# Fitting a nanobody to a WYL domain-containing protein

How does a binder grip a surface that mixes positive charges, negative charges and hydrophobic side chains? Burying a nonpolar group is usually favorable, but burying a polar neighbor costs energy unless the binder replaces the water it displaces. That is the problem at this site of loops and strands on a WYL domain-containing protein from Myxococcota.

Target sequence: MHADHQVFLDAIAAKRKLSVRFFDRKKNKERVVTCAPLDFGPLRGELEPVDRYQLWDLEGKRKPLNIPLLPADVVTMTPLDDTFDPATIITWAFKPGAWRVPRDWAEFS

Starting nanobody: QVQLVESGGGLVQAGGSLRLSCAASGSISDFNFVGWYRQAPGKQRELVAAINYDDIIKYADSVKGRFTLSRDNAKNTVYLQMNSLKPEDTAVYYCNVIFFEDYWGQGTQVTVSS

A model of the two together, with the target as the first chain:
Amino acid sequence: MHADHQVFLDAIAAKRKLSVRFFDRKKNKERVVTCAPLDFGPLRGELEPVDRYQLWDLEGKRKPLNIPLLPADVVTMTPLDDTFDPATIITWAFKPGAWRVPRDWAEFS
Amino acid sequence: QVQLVESGGGLVQAGGSLRLSCAASGSISDFNFVGWYRQAPGKQRELVAAINYDDIIKYADSVKGRFTLSRDNAKNTVYLQMNSLKPEDTAVYYCNVIFFEDYWGQGTQVTVSS
Repeated sequence: MHADHQVFLDAIAAKRKLSVRFFDRKKNKERVVTCAPLDFGPLRGELEPVDRYQLWDLEGKRKPLNIPLLPADVVTMTPLDDTFDPATIITWAFKPGAWRVPRDWAEFS
Repeated sequence: QVQLVESGGGLVQAGGSLRLSCAASGSISDFNFVGWYRQAPGKQRELVAAINYDDIIKYADSVKGRFTLSRDNAKNTVYLQMNSLKPEDTAVYYCNVIFFEDYWGQGTQVTVSS
């Protein structure tokens, strides 16, 4: 787990935006992005599951906006004052029980 | 919603080659899995080749060395280059994407004549 793990969990519960500094393996550089935290766990469909911080890029223009990070690639996760609305992120046919991390996100819990 | 458009199937003689294409309506490199399954008549659908989020490619043993999966991120397209085709490769080939949901193409027929 990353040192900021509890910050991530608290941000899910509070629907709070995060400023995330991380090493982007696909771009081979460090980036800072304003994100919504979605979950901590393996990507759906992985044959050899590995836990990732599953983040949503709130500044990006190119879909899909997911940023799944291995804990080792996270530098910092810092809570911001702003909140996000899960309904603006979750536009797929959401199924109850999809999340590992519990939350009260109404129909997206 | 991810839309998938498959192409490149057809009839080919044994020993020949085909290239399948699957164009996606989103950034192909950001899905959990992108790849190809096939289903022959009377058989279960089986994995042929897939690339995961970490760019790790997996092939079925029956196609290793003959098939090559590649990806063109600028075109949001994954390709399956099929060489040294055998009659046993005859099947409907389906593009598959795994993300928050499972997405499937409608399939493209590959027929390898002896």

All structures and binding outcomes here are computed, not measured. Each step mutates the current lead, the best design so far, and only improvements are carried forward. Residues belong to the nanobody unless marked as the target's.

## The CDR3 and CDR2 contacts

Step 1 mutates glutamate 101 to isoleucine in CDR3, and the ranking is about the same. Isoleucine still packs against target Trp92 and Ala93 but gives up the hydrogen bond to the latter's backbone. That bond seems dispensable while the packing remains. The starting design stays the current lead.

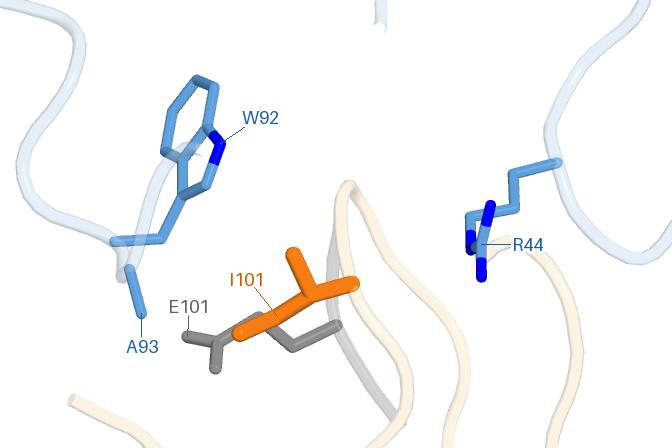
Glutamate 101 (gray) to isoleucine (orange), with target Arg44, Trp92 and Ala93 (blue). Here and below, any dashes link polar atoms that lie close in one sampled model; only those that persist from model to model count as bonds in the text.

Step 2, tyrosine 53 to phenylalanine in CDR2, leaves predicted binding essentially unchanged. The ring stays against target Leu43 and Pro68, and trades packing on target Lys26 for target Pro64. The hydroxyl appears to add little, though Tyr53 is retained.

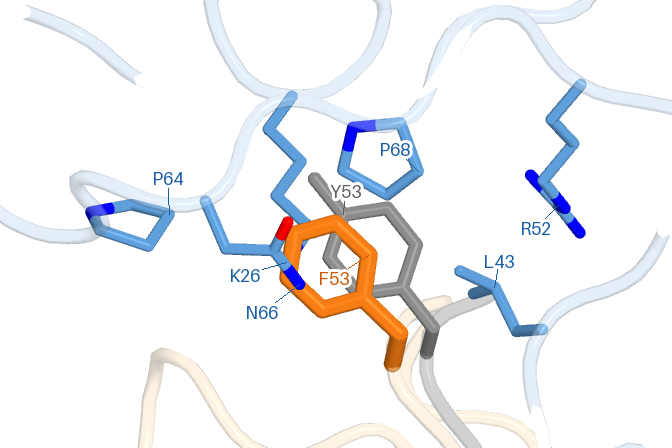
Tyrosine 53 to phenylalanine, with target Lys26, Leu43, Pro64 and Pro68.

Step 3 combines valine 34 to methionine with glutamate 101 to glycine, and ranks worse. Position 34 has no stable target contact in either form. Glycine loses the hold on target Trp92 and Ala93, and CDR1 loses hydrogen bonds. Comparison with step 1 suggests that position 101 needs a side chain for packing, although the mutations are not separated.

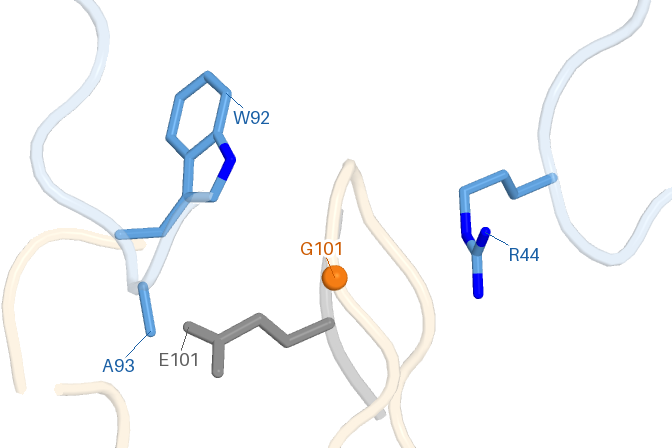
Glutamate 101 to glycine, with target Arg44, Trp92 and Ala93.

In step 4, tyrosine 53 to isoleucine is disfavored by the calculation. Isoleucine keeps the backbone hydrogen bond to target Lys26 and still meets target Leu43 and Pro68, but no longer packs against the lysine. Phenylalanine loses that packing without penalty, so the likelier explanation is that a flat ring fits here better than a branched chain.

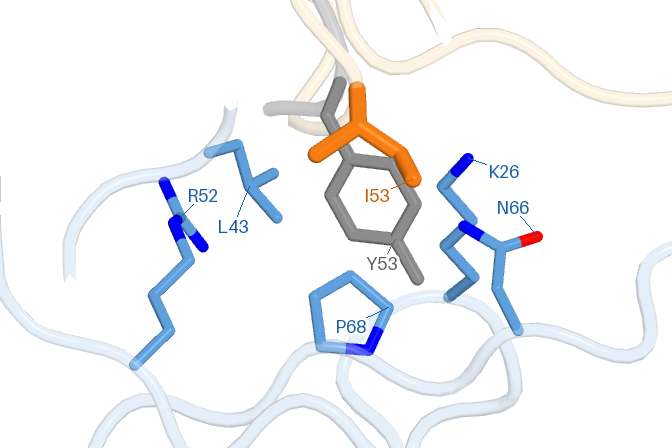
Tyrosine 53 to isoleucine, with target Lys26, Leu43 and Pro68.

Step 5 pairs asparagine 32 to tyrosine with tyrosine 53 to isoleucine; the predicted effect is negative. Tyr32 reaches target Asn66 but forfeits the hydrogen bond to the backbone of target Arg44, while position 53 leaves target Leu43. Since Ile53 is unfavorable alone, the share due to Tyr32 is unknown.

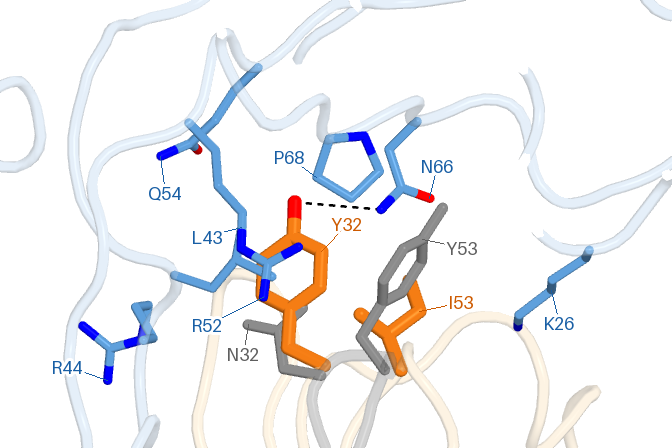
Asparagine 32 to tyrosine and tyrosine 53 to isoleucine, with target Leu43, Arg44, Asn66 and Pro68.

## CDR1 and the target's charged residues

Step 6 mutates glycine 26 to histidine and aspartate 54 to asparagine, and ranks far worse. His26 loses glycine's faint contact with target Lys63 and Pro64. Neutral Asn54 removes a like-charge pairing with target Glu46, but also the salt bridge to target Arg52. The lost bridge is a plausible cause, though hydrogen bonds also disappear in CDR1 and CDR3, and replacing a flexible glycine may contribute.

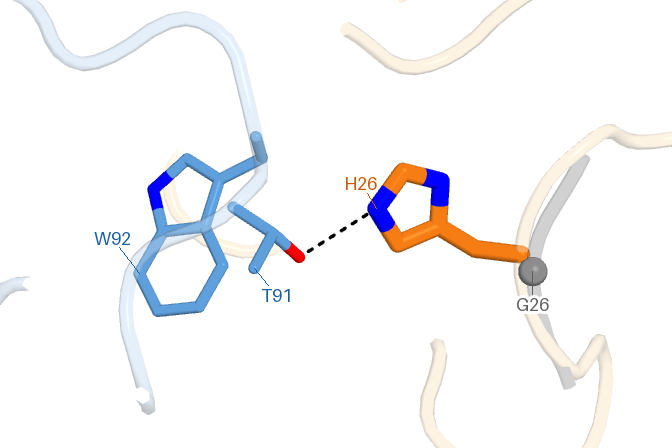
Glycine 26 to histidine, with the old binder overlaid on the new pose and target Trp92 and Thr91 drawn.

Serine 27 to threonine, step 7, makes no real difference to the ranking and is not kept. Hydrogen bonds to target Arg62 and Lys63 give way to glancing contact, suggesting that this edge contributes little.

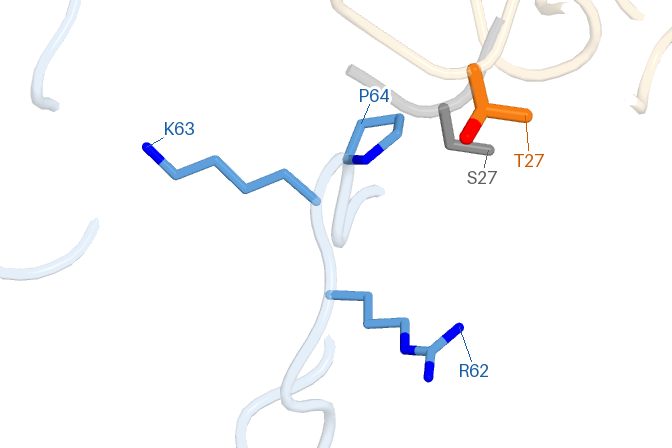
Serine 27 to threonine, with target Arg62, Lys63 and Pro64.

With phenylalanine 100 to isoleucine in step 8, predicted binding is weaker. Isoleucine still meets target Trp92 and adds a backbone hydrogen bond to target Arg44, but CDR1 loses contacts with target Lys63, Pro64 and Asn66. Branching close to the backbone may alter how the loops sit.

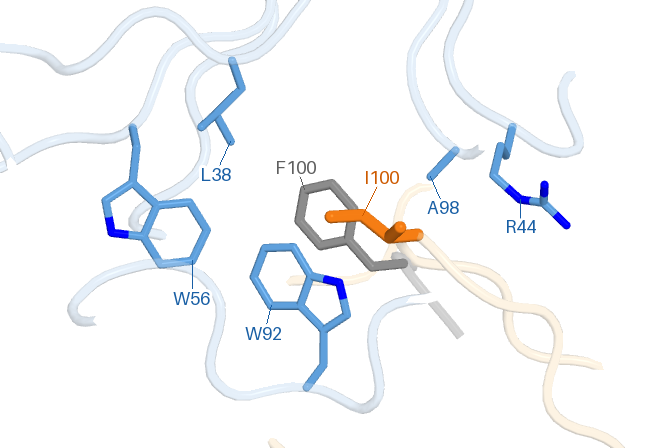
Phenylalanine 100 to isoleucine, with target Leu38, Arg44, Trp56 and Trp92.

Step 9, tyrosine 53 to serine with aspartate 102 to glutamate, ranks worse. Serine keeps the backbone hydrogen bond to target Lys26 but none of the ring's packing. Glu102 preserves the charge yet loses the salt bridge to target Arg44, a reminder that ion pairs depend on geometry. Either loss could explain the result.

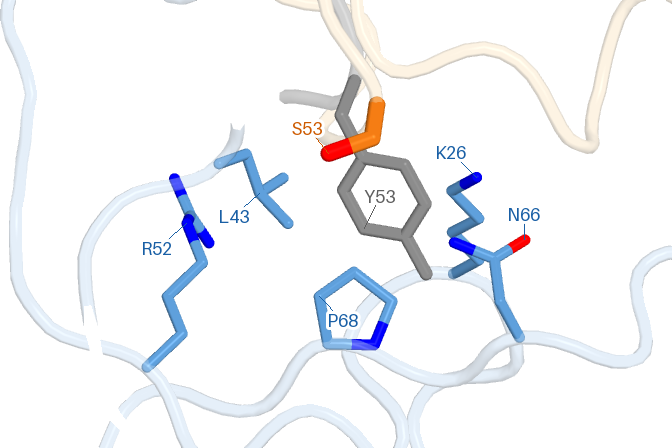
Tyrosine 53 to serine, with target Lys26, Leu43 and Pro68.

## Around the target loop from Leu43 to Glu48

Step 10, serine 29 to phenylalanine with asparagine 52 to aspartate, ranks better. Phe29 loses a backbone hydrogen bond to target Lys26 and only grazes it. Position 52, previously without a stable contact, now packs against target Leu47 and hydrogen-bonds to its backbone. Carboxylates are good acceptors for backbone amides, which may explain the gain, but neither mutation is tested alone. Both enter the current lead.

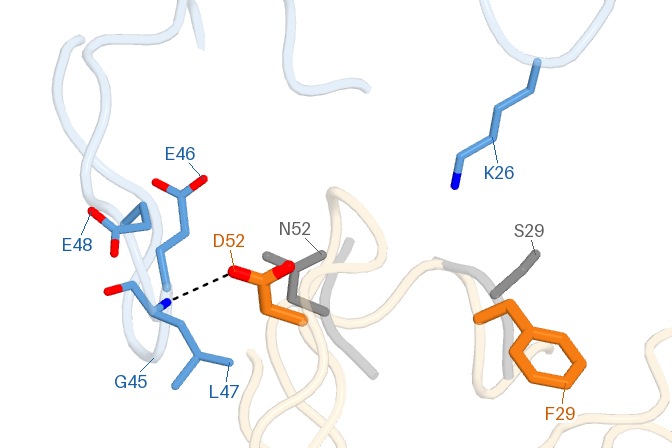
Serine 29 to phenylalanine and asparagine 52 to aspartate, with target Lys26, Glu46 and Leu47.

Step 11 mutates aspartate 30 to proline and tyrosine 53 to leucine, and the calculation disfavors the pair. Proline removes the salt bridge that Asp30 makes with target Lys26 in the current lead. Leucine reaches target Pro68 but not target Lys26 or Leu43, again consistent with a preference for a ring.

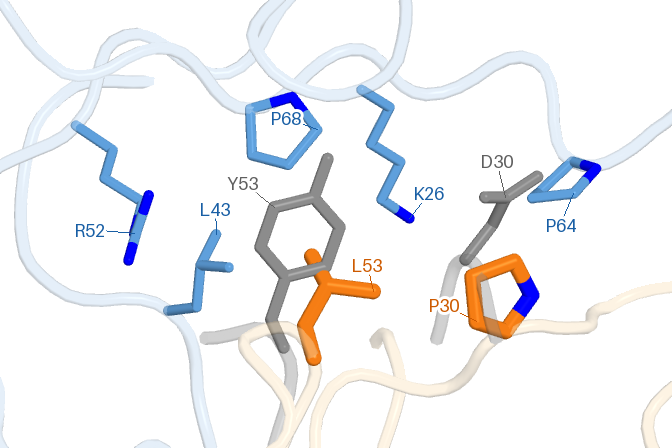
Aspartate 30 to proline and tyrosine 53 to leucine, with target Lys26, Leu43, Pro64 and Pro68.

In step 12, isoleucine 98 to serine and phenylalanine 99 to methionine weaken predicted binding. Ser98 exchanges packing on target Arg44 and Gly45 for a hydrogen bond to the arginine. Met99 loses both target Trp56 and the backbone hydrogen bond to target Arg44. The new polar contact apparently cannot repay these losses.

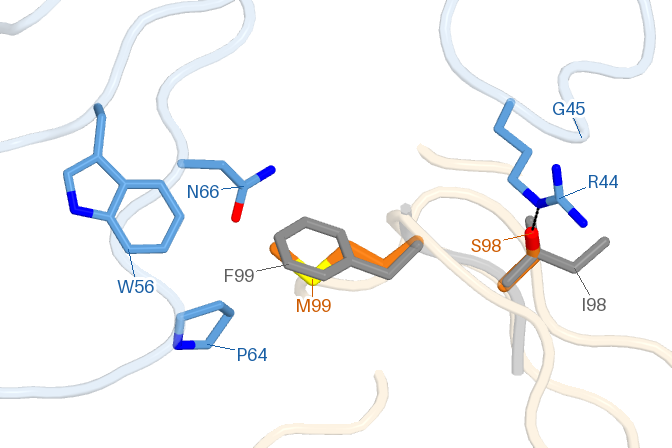
Isoleucine 98 to serine and phenylalanine 99 to methionine, with target Arg44, Gly45 and Trp56.

Step 13 mutates phenylalanine 33 to tyrosine, and the predicted effect is positive. The ring stays on target Gly45 and now also reaches target Leu47, although Asp52 comes near the like-charged target Glu46. This gain belongs to a single mutation, perhaps because the longer side chain covers more of the loop. Tyr33 joins the current lead.

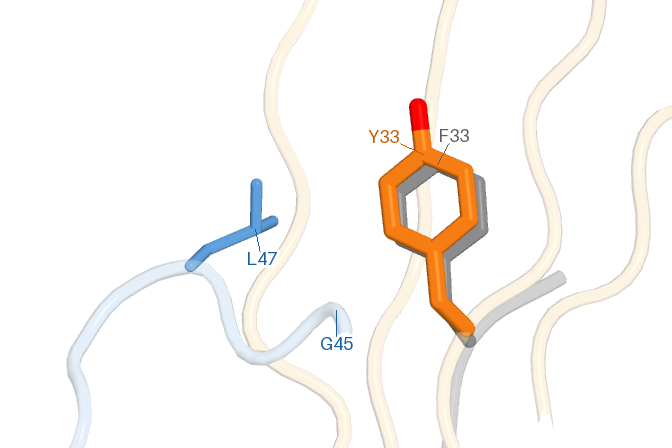
Phenylalanine 33 to tyrosine, with target Gly45 and Leu47.

Serine 27 to leucine with tyrosine 53 to glutamine, step 14, ranks worse. Position 27 merely brushes target Lys63 before and after. Glutamine keeps target Leu43 but loses target Lys26 and Pro68, making the missing ring the likelier cause.

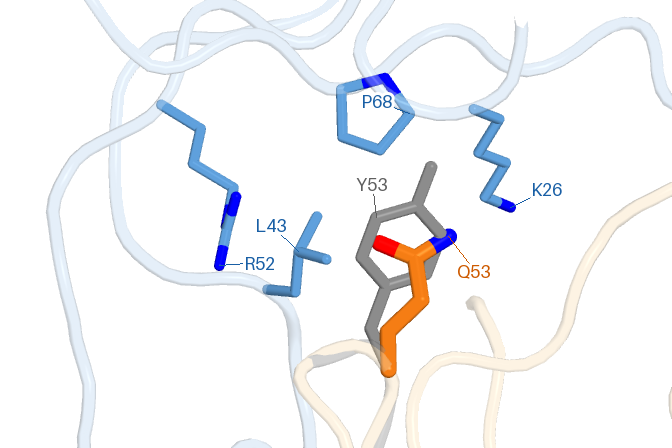
Tyrosine 53 to glutamine, with target Lys26, Leu43 and Pro68.

## CDR3 and the target's tryptophans

Step 15 combines tyrosine 53 to phenylalanine with phenylalanine 100 to valine, and predicted binding is much weaker. Phe53 preserves tyrosine's packing. Val100 keeps target Trp92 but loses target Leu38 and Trp99; the pose shifts, and Phe99 leaves target Trp56. Steps 2 and 8 point toward the short, branched valine as the problem.

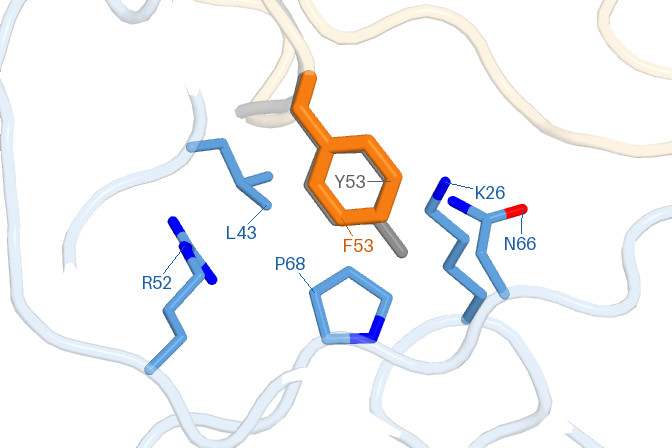
Tyrosine 53 to phenylalanine, with target Lys26, Leu43 and Pro68.

Step 16, isoleucine 56 to glutamate with phenylalanine 99 to leucine, is strongly disfavored by the calculation. Glu56 gives up packing against target Leu47 and Glu48 and brings negative charge toward an acidic loop. Leu99 loses the ring's contacts with target Trp56, Asn66 and Trp92. Both mutations plausibly contribute.

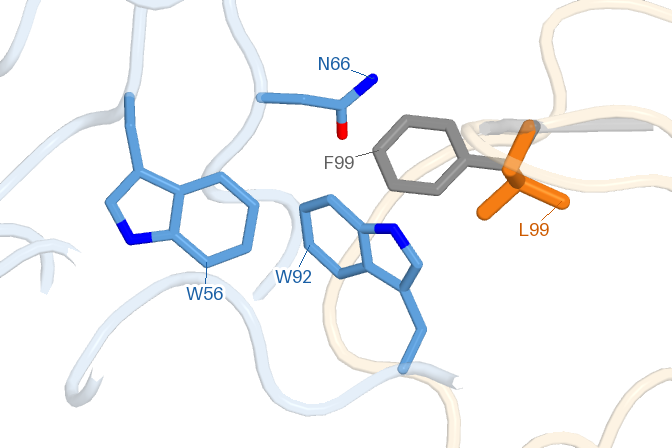
Phenylalanine 99 to leucine, with target Trp56, Asn66 and Trp92.

For step 17, isoleucine 98 to histidine with glutamate 101 to isoleucine, the predicted effect is negative. His98 retains contact with target Arg44 and Gly45, but Ile101 loses target Ala93, and Ile28 separates from target Lys63 and Leu65. Ile101 is neutral in step 1, which casts suspicion on histidine, though the current lead has since changed.

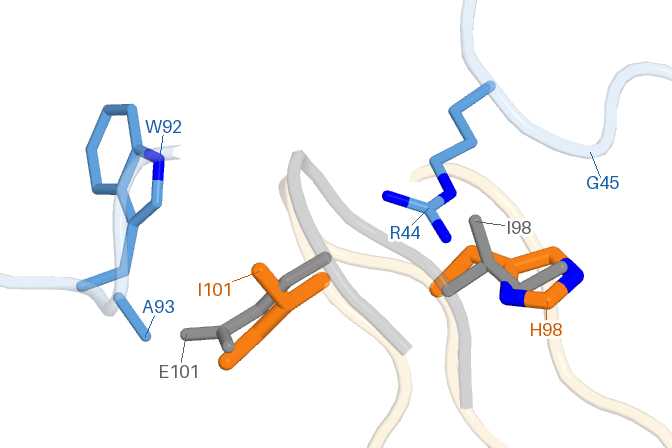
Isoleucine 98 to histidine and glutamate 101 to isoleucine, with target Arg44, Gly45, Trp92 and Ala93.

Step 18 mutates valine 34 to methionine and phenylalanine 100 to methionine, and predicted binding is stronger. Position 34 still has no stable target contact. Met100 loses target Leu38 but keeps target Trp92 and Trp99; an unbranched, flexible chain may adapt well to these rings. Elsewhere, Lys58 gains contact with target Leu47 as Tyr33 loses it. The contacts do not clearly explain the gain or assign it to either mutation. Both are kept.

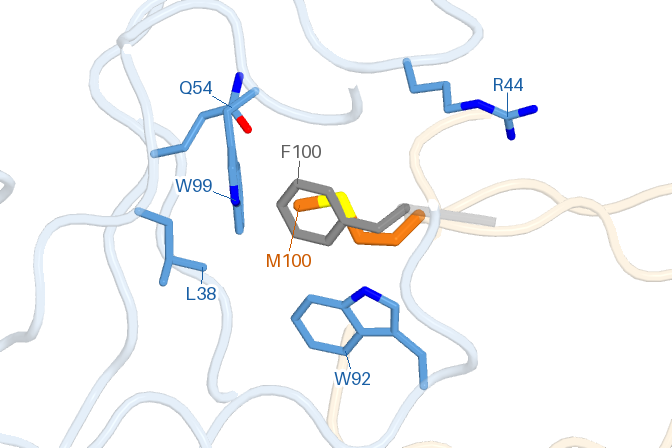
Phenylalanine 100 to methionine, with target Leu38, Trp92 and Trp99.

## The whole interface

The step 18 design is the best overall and ranks far better than the start, with a confidently predicted interface. It carries Phe29, Tyr33, Met34, Asp52 and Met100.

Final nanobody: QVQLVESGGGLVQAGGSLRLSCAASGSIFDFNYMGWYRQAPGKQRELVAAIDYDDIIKYADSVKGRFTLSRDNAKNTVYLQMNSLKPEDTAVYYCNVIFMEDYWGQGTQVTVSS

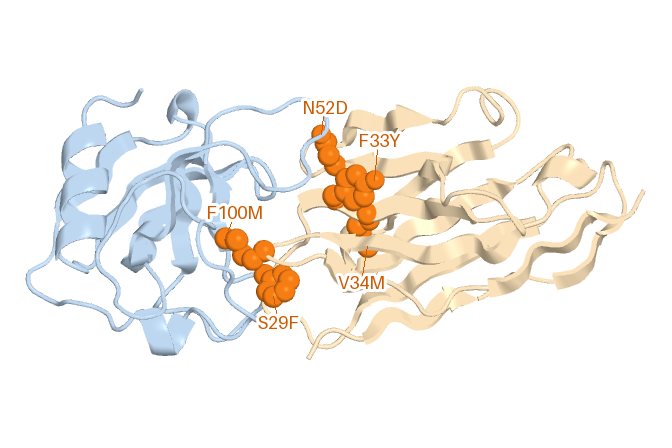
The final complex, with the target pale blue, the binder pale orange and the mutated side chains as orange spheres.

The predictions favor a largely hydrophobic grip: an aromatic ring at 53 against target Leu43 and Pro68, Phe99 against target Trp56, Asn66 and Trp92, and methionine or phenylalanine at 100 against target Trp92 and Trp99. Tyr33, Ile56 and Ile98 cover the target loop from Arg44 to Glu48. In the final model, Ile28 and Phe29 also rest on target Trp56.

Polar partners complete the favored design. Asp30, Asp54 and Asp102 pair with target Lys26, Arg52 and Arg44, respectively, while Asn32 and Asp52 hydrogen-bond to the target backbone. These positions change only in paired mutations, so their individual worth is less certain.

The predictions argue against nonaromatic residues at 53 and beta-branched ones at 100. More tentatively, they discourage removing the ring at 99, giving up nonpolar packing at 56, 98 or 101, and disturbing the aspartate salt bridges.